Mutational analysis of a minibinder against a nucleotidyltransferase domain-containing protein

The target is a nucleotidyltransferase domain-containing protein from Ignavibacteriota.

Target sequence: MAKKEIEKIKNEIELFADRKNVTIDKIVLFGSQILGTANKDSDIDLLLVSKDFANKTYSQRIKKLLGLNRQLVKLTNKPFDILYYSDEEWANTSTLMIQEAKLNGKVIFEN

Starting binder sequence: SEYERRLRRALKTVQRVLDFNADKFSEEVVDALYRLLELLDDLLRGKVTPEEKERYFDAFEKRVEDEAEKHEELAEIVREVELLR

Co-folded model of the target and the binder:
Amino acid sequence: MAKKEIEKIKNEIELFADRKNVTIDKIVLFGSQILGTANKDSDIDLLLVSKDFANKTYSQRIKKLLGLNRQLVKLTNKPFDILYYSDEEWANTSTLMIQEAKLNGKVIFEN
Amino acid sequence: SEYERRLRRALKTVQRVLDFNADKFSEEVVDALYRLLELLDDLLRGKVTPEEKERYFDAFEKRVEDEAEKHEELAEIVREVELLR
Repeated sequence: MAKKEIEKIKNEIELFADRKNVTIDKIVLFGSQILGTANKDSDIDLLLVSKDFANKTYSQRIKKLLGLNRQLVKLTNKPFDILYYSDEEWANTSTLMIQEAKLNGKVIFEN
Repeated sequence: SEYERRLRRALKTVQRVLDFNADKFSEEVVDALYRLLELLDDLLRGKVTPEEKERYFDAFEKRVEDEAEKHEELAEIVREVELLR
């Protein structure tokens, strides 16, 4: 994935989240885009970390940022898989997806 | 595992359908989709018994069955739920 496209994705996430009063602490790109297995139909796998997701269920997090996936697809003409985790979940490696992102992902934004 | 990949695919599909298509559906179906998201995340975290899973999938499919006949996006989700049983 080109550096210019990564910057567009990062900037759009920050702008979208800001309009929703969500502060993004970290954005991690992972999966096929980093592992070199991506093709034209591969998802862009993103993991978003925010203190504002603390004490929220997963559906509440998705609801808070509803429309972000659509906006990123519009921006890039590529499919996205976006995961939403709290700072505590990231720190504690609470899921296999966080573990994968820590081992094989690239941090494209960190506050 | 293959099952974890199916869970991830279903979660992604539900999230995408909500992002792109929620305005097509009744409030009942939108609520069912958000509840399905919670279940899929709980399954990925290992927090759901097989019995709870089956009860929840039965309830979900009943809540959406009429509108799934009208909307391919919901029918796709129902098919993915069936693969997770």

Every complex described here is a computed model, and every binding outcome is a prediction drawn from such models rather than a measurement.

(1) The first mutant carries D19E and Y34L, and ranks lower than the starting design, which remains the baseline. Originally, D19 on binder helix 1 hydrogen-bonds to the backbone of target G67 and rests against G67 and N69, while Y34 on helix 2 lies against target K63. The mutant cannot be placed reliably on the target. A longer acid may overshoot the backbone site, or leucine may cover less surface than tyrosine, but the two effects cannot be separated.

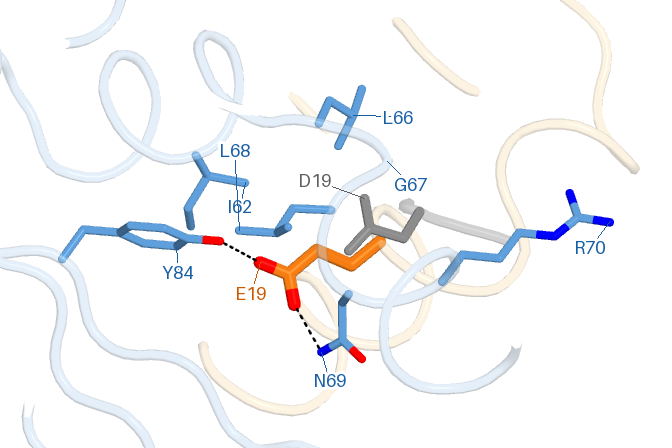
Binder mutation D19E near target G67, N69 and R70, with the old side chain in gray, the new one in orange and target residues in blue. Here and below, any dashes link polar atoms that lie close in one sampled model; the text follows the consensus of the predictions, so the two can differ.

(2) With F20L, predicted affinity decreases sharply. In the baseline, F20 on binder helix 1 sits against target R70 and V73, whereas the mutant has no dependable binding geometry. Leucine is also hydrophobic, so the site probably depends on the size or flat face of the ring, which can cover both a valine and the long arginine side chain. F20 is retained.

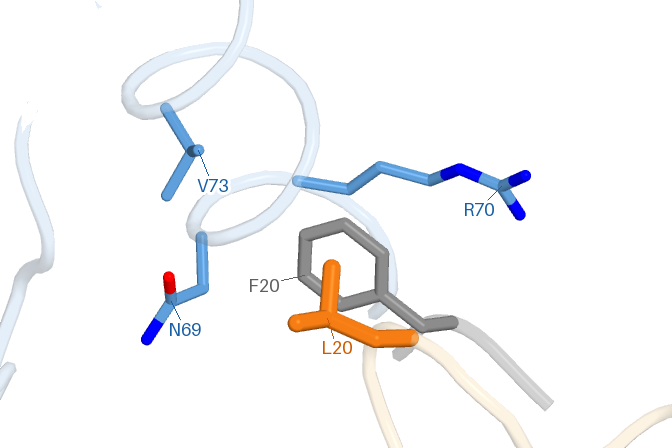
Binder mutation F20L beside target N69, R70 and V73.

(3) The D41H mutant, altered on helix 2, is predicted to bind far better. Histidine keeps the contact that aspartate makes with target Y58 and adds a hydrogen bond to target Y85. A polar ring plausibly suits these tyrosines better than a carboxylate, which is costly to shield from water. Elsewhere, binder R8 gains a salt bridge to target E100, and binder R45 no longer lies close to the like charge of target R61. This mutant becomes the baseline.

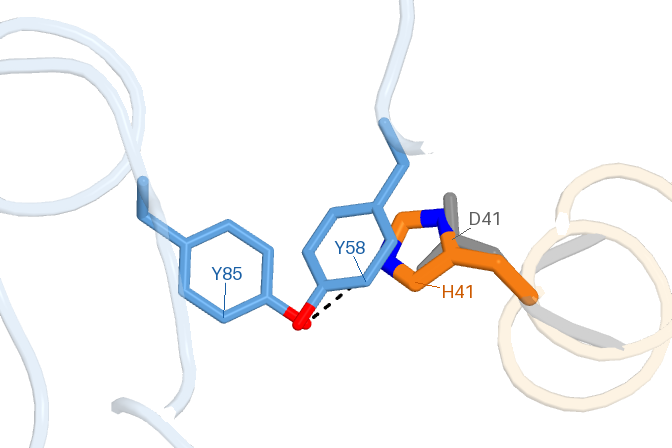
Binder mutation D41H with target Y58 and Y85.

(4) Combining R8E on helix 1 with L44I on helix 2 gives a mutant that ranks higher. Binder position 8 gives up its salt bridge to target E100, but the glutamate lies against target L96 and M97 and hydrogen-bonds to their backbone. Binder L44 only grazes target M97, whereas I44 settles against target T95. A closer fit to this stretch of the target may explain the gain, although neither mutation is tested alone. Both are carried forward.

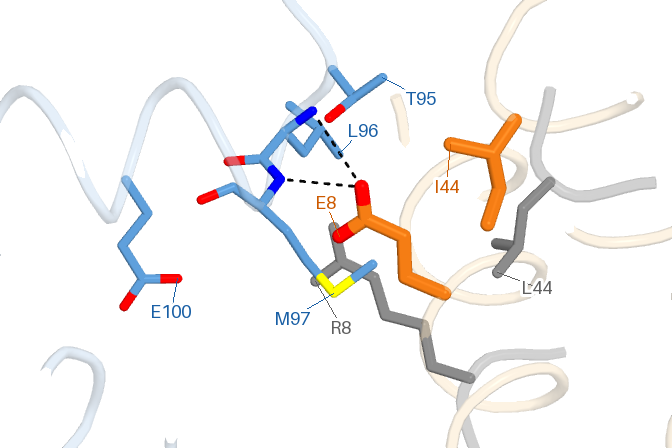
Binder mutations R8E and L44I with target T95, L96, M97 and E100.

(5) E8I leaves predicted affinity essentially unchanged. Isoleucine still touches target L96 and M97 but cannot make the glutamate's hydrogen bonds, while binder E4 picks up a bond to the backbone of target L96. Nonpolar contact and this new bond may offset the loss, suggesting that a negative charge at position 8 is dispensable. The baseline keeps E8.

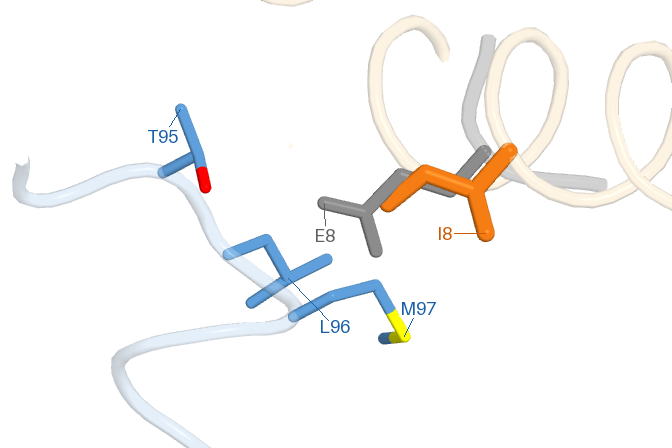
Binder mutation E8I beside target T95, L96 and M97.

(6) The helix 1 mutant K12M is superior by the score. The lysine forms a salt bridge with target D45 and touches D81; methionine loses the bridge, keeps the D81 contact and reaches target M97. Binder R5 also gains contact with target L96 and a salt bridge to E100. Exposed salt bridges often contribute little net stability, so a flexible nonpolar chain meeting another methionine may be worth more. K12M joins the baseline.

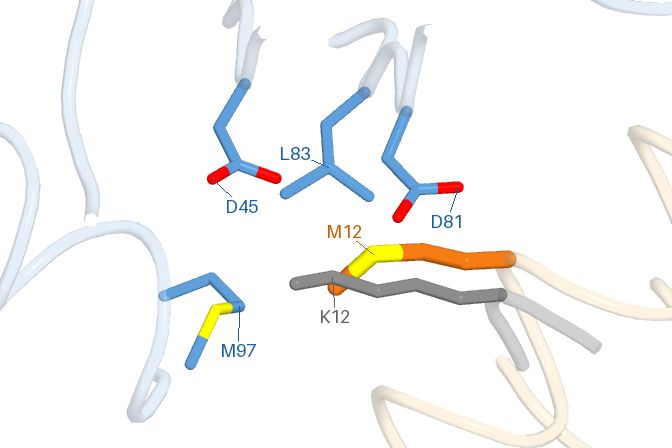
Binder mutation K12M among target D45, D81, L83 and M97.

(7) E38Y and R45H, both on helix 2, produce a mutant that ranks far lower. Binder E38 hydrogen-bonds to target S59 through its side chain, whereas the tyrosine leans on target T57 and bonds to S59 only through its own backbone. At binder position 45, a salt bridge to target E89 becomes a hydrogen bond. Weaker polar pairing at either site could be responsible, and neither mutation is kept.

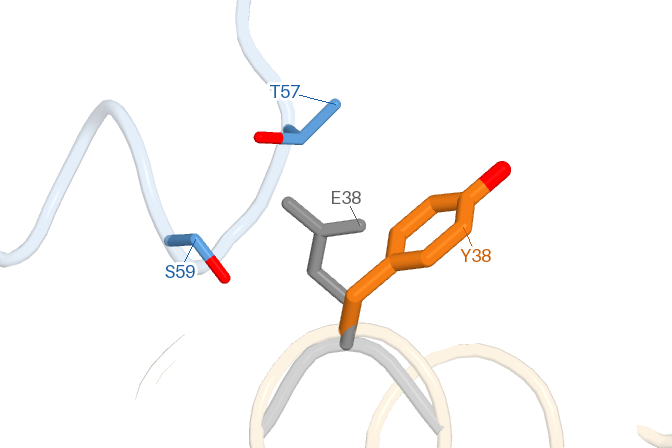
Binder mutation E38Y with target T57 and S59.

(8) The mutant bearing Q15Y and H41F is predicted to bind far worse. Q15, on binder helix 1, hydrogen-bonds to target Y58 and the backbone of I82. Tyrosine trades these bonds for others, to target Y84 and the backbone of N69, and touches more of the surface. Binder F41 contacts target Y58 and Y85, as histidine does. Binder L37 and E38, however, no longer nestle against target S59, so the added bulk may disturb the seating of helix 2. The mutations are not separated here, and both are discarded.

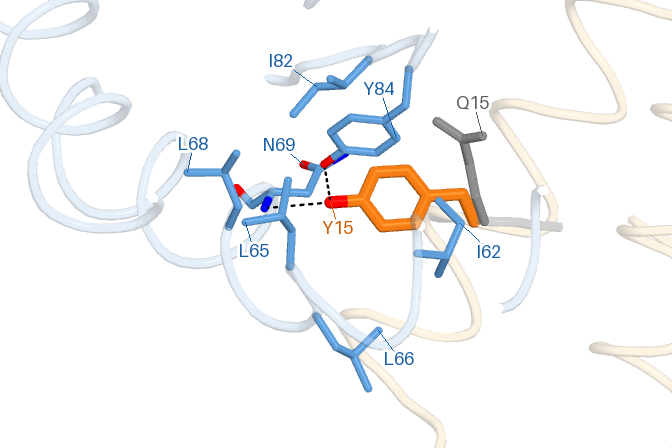
Binder mutation Q15Y among target I62, N69, I82 and Y84.

(9) Q15F alone is far inferior by the score. The ring meets target I62, N69 and Y84 but cannot replace the glutamine's hydrogen bonds. Helix 2 again loses contacts: binder L37 with target S59, binder H41 with target Y85, and the salt bridge from binder R45 to target E89. A ring at position 15 is thus enough to cause a large decline, perhaps because it props the binder away from the target. The baseline stands.

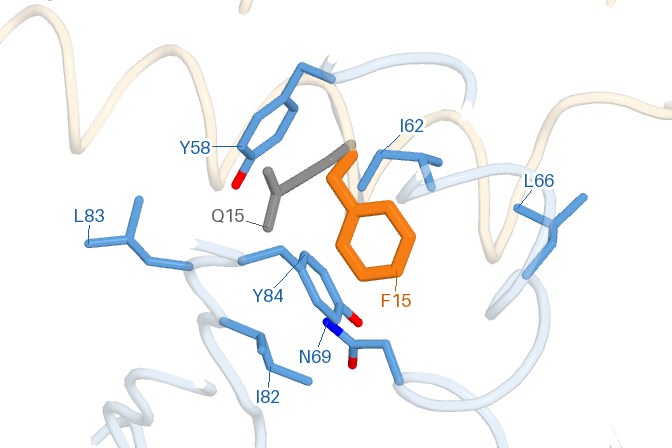
Binder mutation Q15F with target Y58, I62, N69 and Y84.

(10) When E8K accompanies Q15Y, predicted affinity decreases greatly. The binder shifts on the target: position 8 leaves target M97 to form a salt bridge with target D45, and Y15 lands on target L96, M97 and E100. Binder R5 loses its own contacts with that patch. The charge reversal, the bulky ring or both may drive this rearrangement, and neither is adopted.

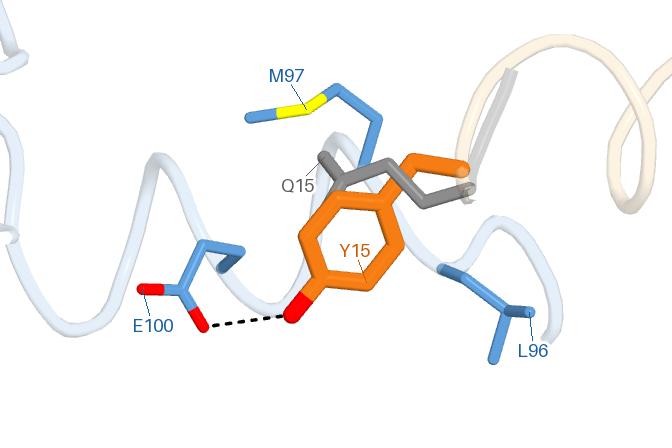
Binder mutation Q15Y near target L96, M97 and E100, with the old binder superimposed on the new pose.

(11) The L37F mutant ranks far lower. In the baseline, L37 on binder helix 2 fits against target S59 and I62; with phenylalanine, the model yields no trustworthy placement. There are no new contacts to interpret, but the space facing this target helix may be too tight for a rigid ring. The mutation is dropped.

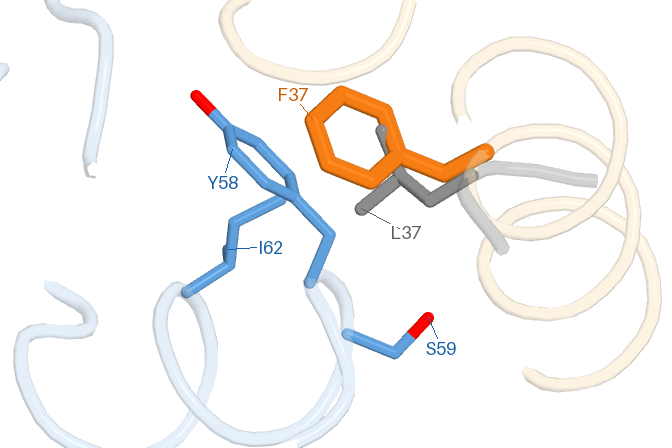
Binder mutation L37F beside target Y58, S59 and I62.

(12) With Y34K, the design is predicted to bind far worse. The tyrosine spreads across target S59, I62 and K63, whereas lysine merely brushes S59. Binder D19 also loses contacts with target L66 and G67, including a hydrogen bond to the G67 backbone. The broad ring probably provides coverage that a slender chain cannot, and a positive charge near target K63 may add a penalty. Y34 stays.

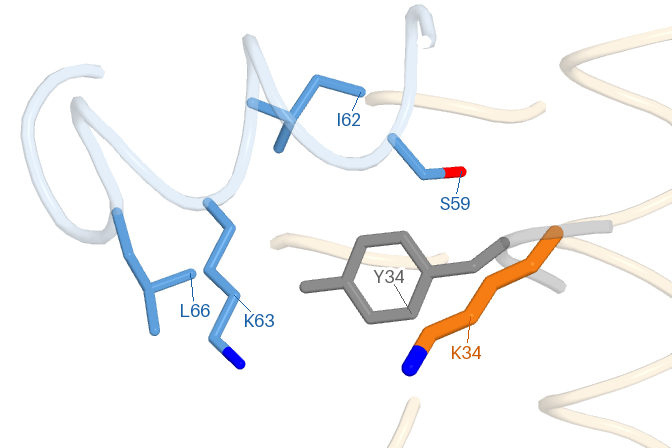
Binder mutation Y34K with target S59, I62, K63 and L66.

(13) Predicted affinity increases with Q15A and L37A together. Binder A15 keeps contact with target I62 but lacks the glutamine's hydrogen bonds, and A37 only skims target Y58 and I62. Meanwhile, binder E8 exchanges its bond to the backbone of target M97 for bonds to target Y85 and T95. The local contacts do not explain the gain. Smaller side chains may let the helices settle more favorably, consistent with the results for rings at both positions, but neither alanine can be credited individually. Both enter the baseline.

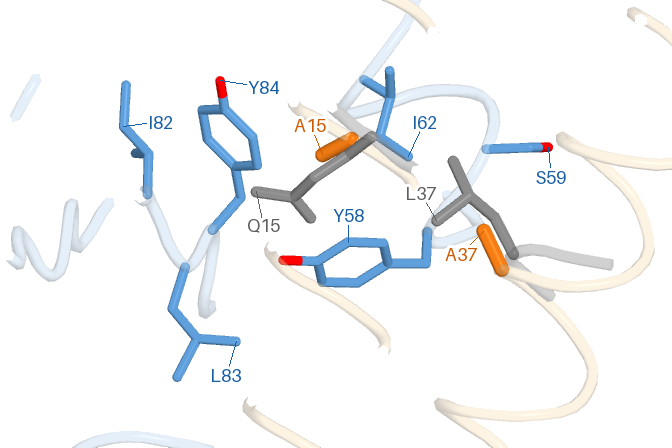
Binder mutations Q15A and L37A with target Y58, S59, I62 and I82.

(14) The mutant with S1M and L11I ranks about level with the baseline. At the binder's N-terminus, either residue scarcely reaches target L96, and on helix 1 isoleucine rests on target Y58 just as leucine does. The first site appears peripheral, and the second seems to tolerate a change in branching. Neither mutation is carried forward.

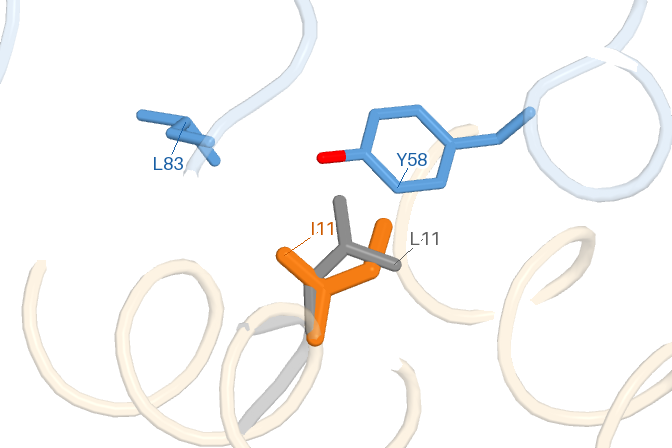
Binder mutation L11I beside target Y58 and L83.

(15) R16K, on helix 1, is comparable by the score. Arginine and lysine each form a salt bridge with target D81, which suggests that positive charge matters more here than the shape of the group carrying it. The baseline retains R16.

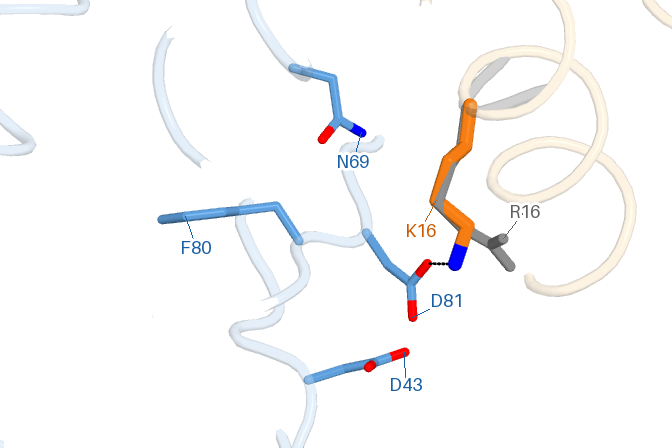
Binder mutation R16K with target D43, N69, F80 and D81.

(16) The mutant combining A15W and E38H is predicted to bind far worse. In the baseline, binder A15 touches target I62, and binder E38 hydrogen-bonds to target T57 and S59. No reliable arrangement emerges for the mutant. Crowding by tryptophan would agree with the other rings tried at position 15, although loss of the glutamate's bonds may also contribute. The baseline is unchanged.

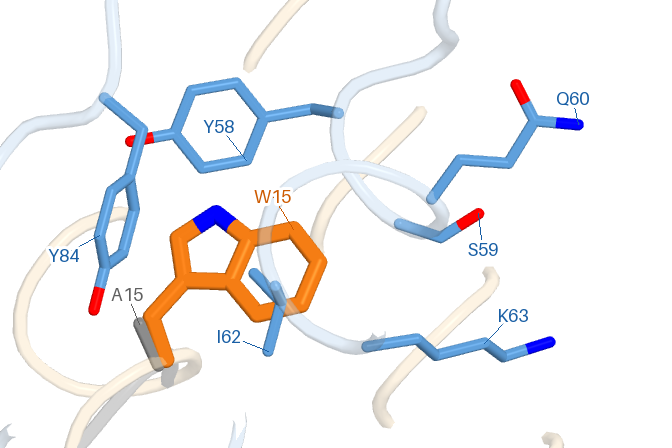
Binder mutation A15W near target Y58, I62 and Y84, with the mutant superimposed on the earlier design's pose.

The best design overall is mutant 13, which carries R8E, K12M, Q15A, L37A, D41H and L44I. It ranks far higher than the starting design, and its interface is modeled with confidence.

Final binder sequence: SEYERRLERALMTVARVLDFNADKFSEEVVDALYRLAELLHDLIRGKVTPEEKERYFDAFEKRVEDEAEKHEELAEIVREVELLR

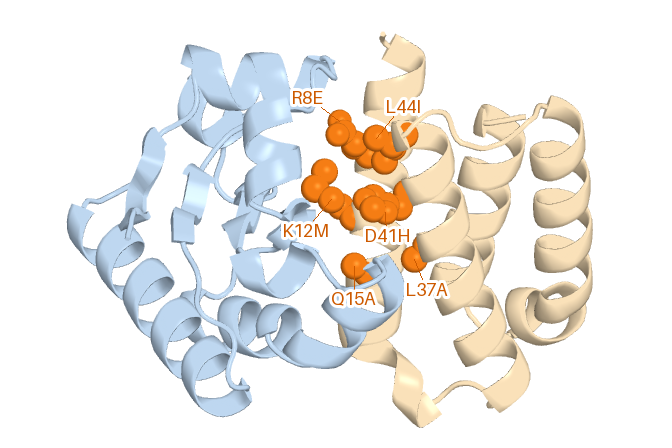
The whole final complex, with the target in pale blue, the binder in pale orange and side chains that differ from the start as orange spheres.

The predictions favor a binder that keeps aromatic rings at position 20, against target N69, R70 and V73, and at position 34, across target S59, I62 and K63. They prefer histidine to aspartate at binder position 41, beside target Y58, and methionine to lysine at position 12, which in the final model reaches target D81, I82, L83 and M97. Single mutations support each of these preferences. Small residues are favored at binder positions 15 and 37, facing target I62, although the alanines are tested only as a pair.

Polar contacts complete the modeled interface. Binder D19 hydrogen-bonds to the target backbone from G67 to R70, and binder E38 to target T57 and S59; both acids seem worth keeping, though each is replaced only alongside another mutation. There is more latitude at binder position 8 (glutamate or isoleucine), position 11 (leucine or isoleucine) and position 16 (arginine or lysine). The predictions disfavor aromatic bulk at positions 15 and 37, leucine at 20 and lysine at 34, and at position 15 a ring scores poorly even when it touches more of the target.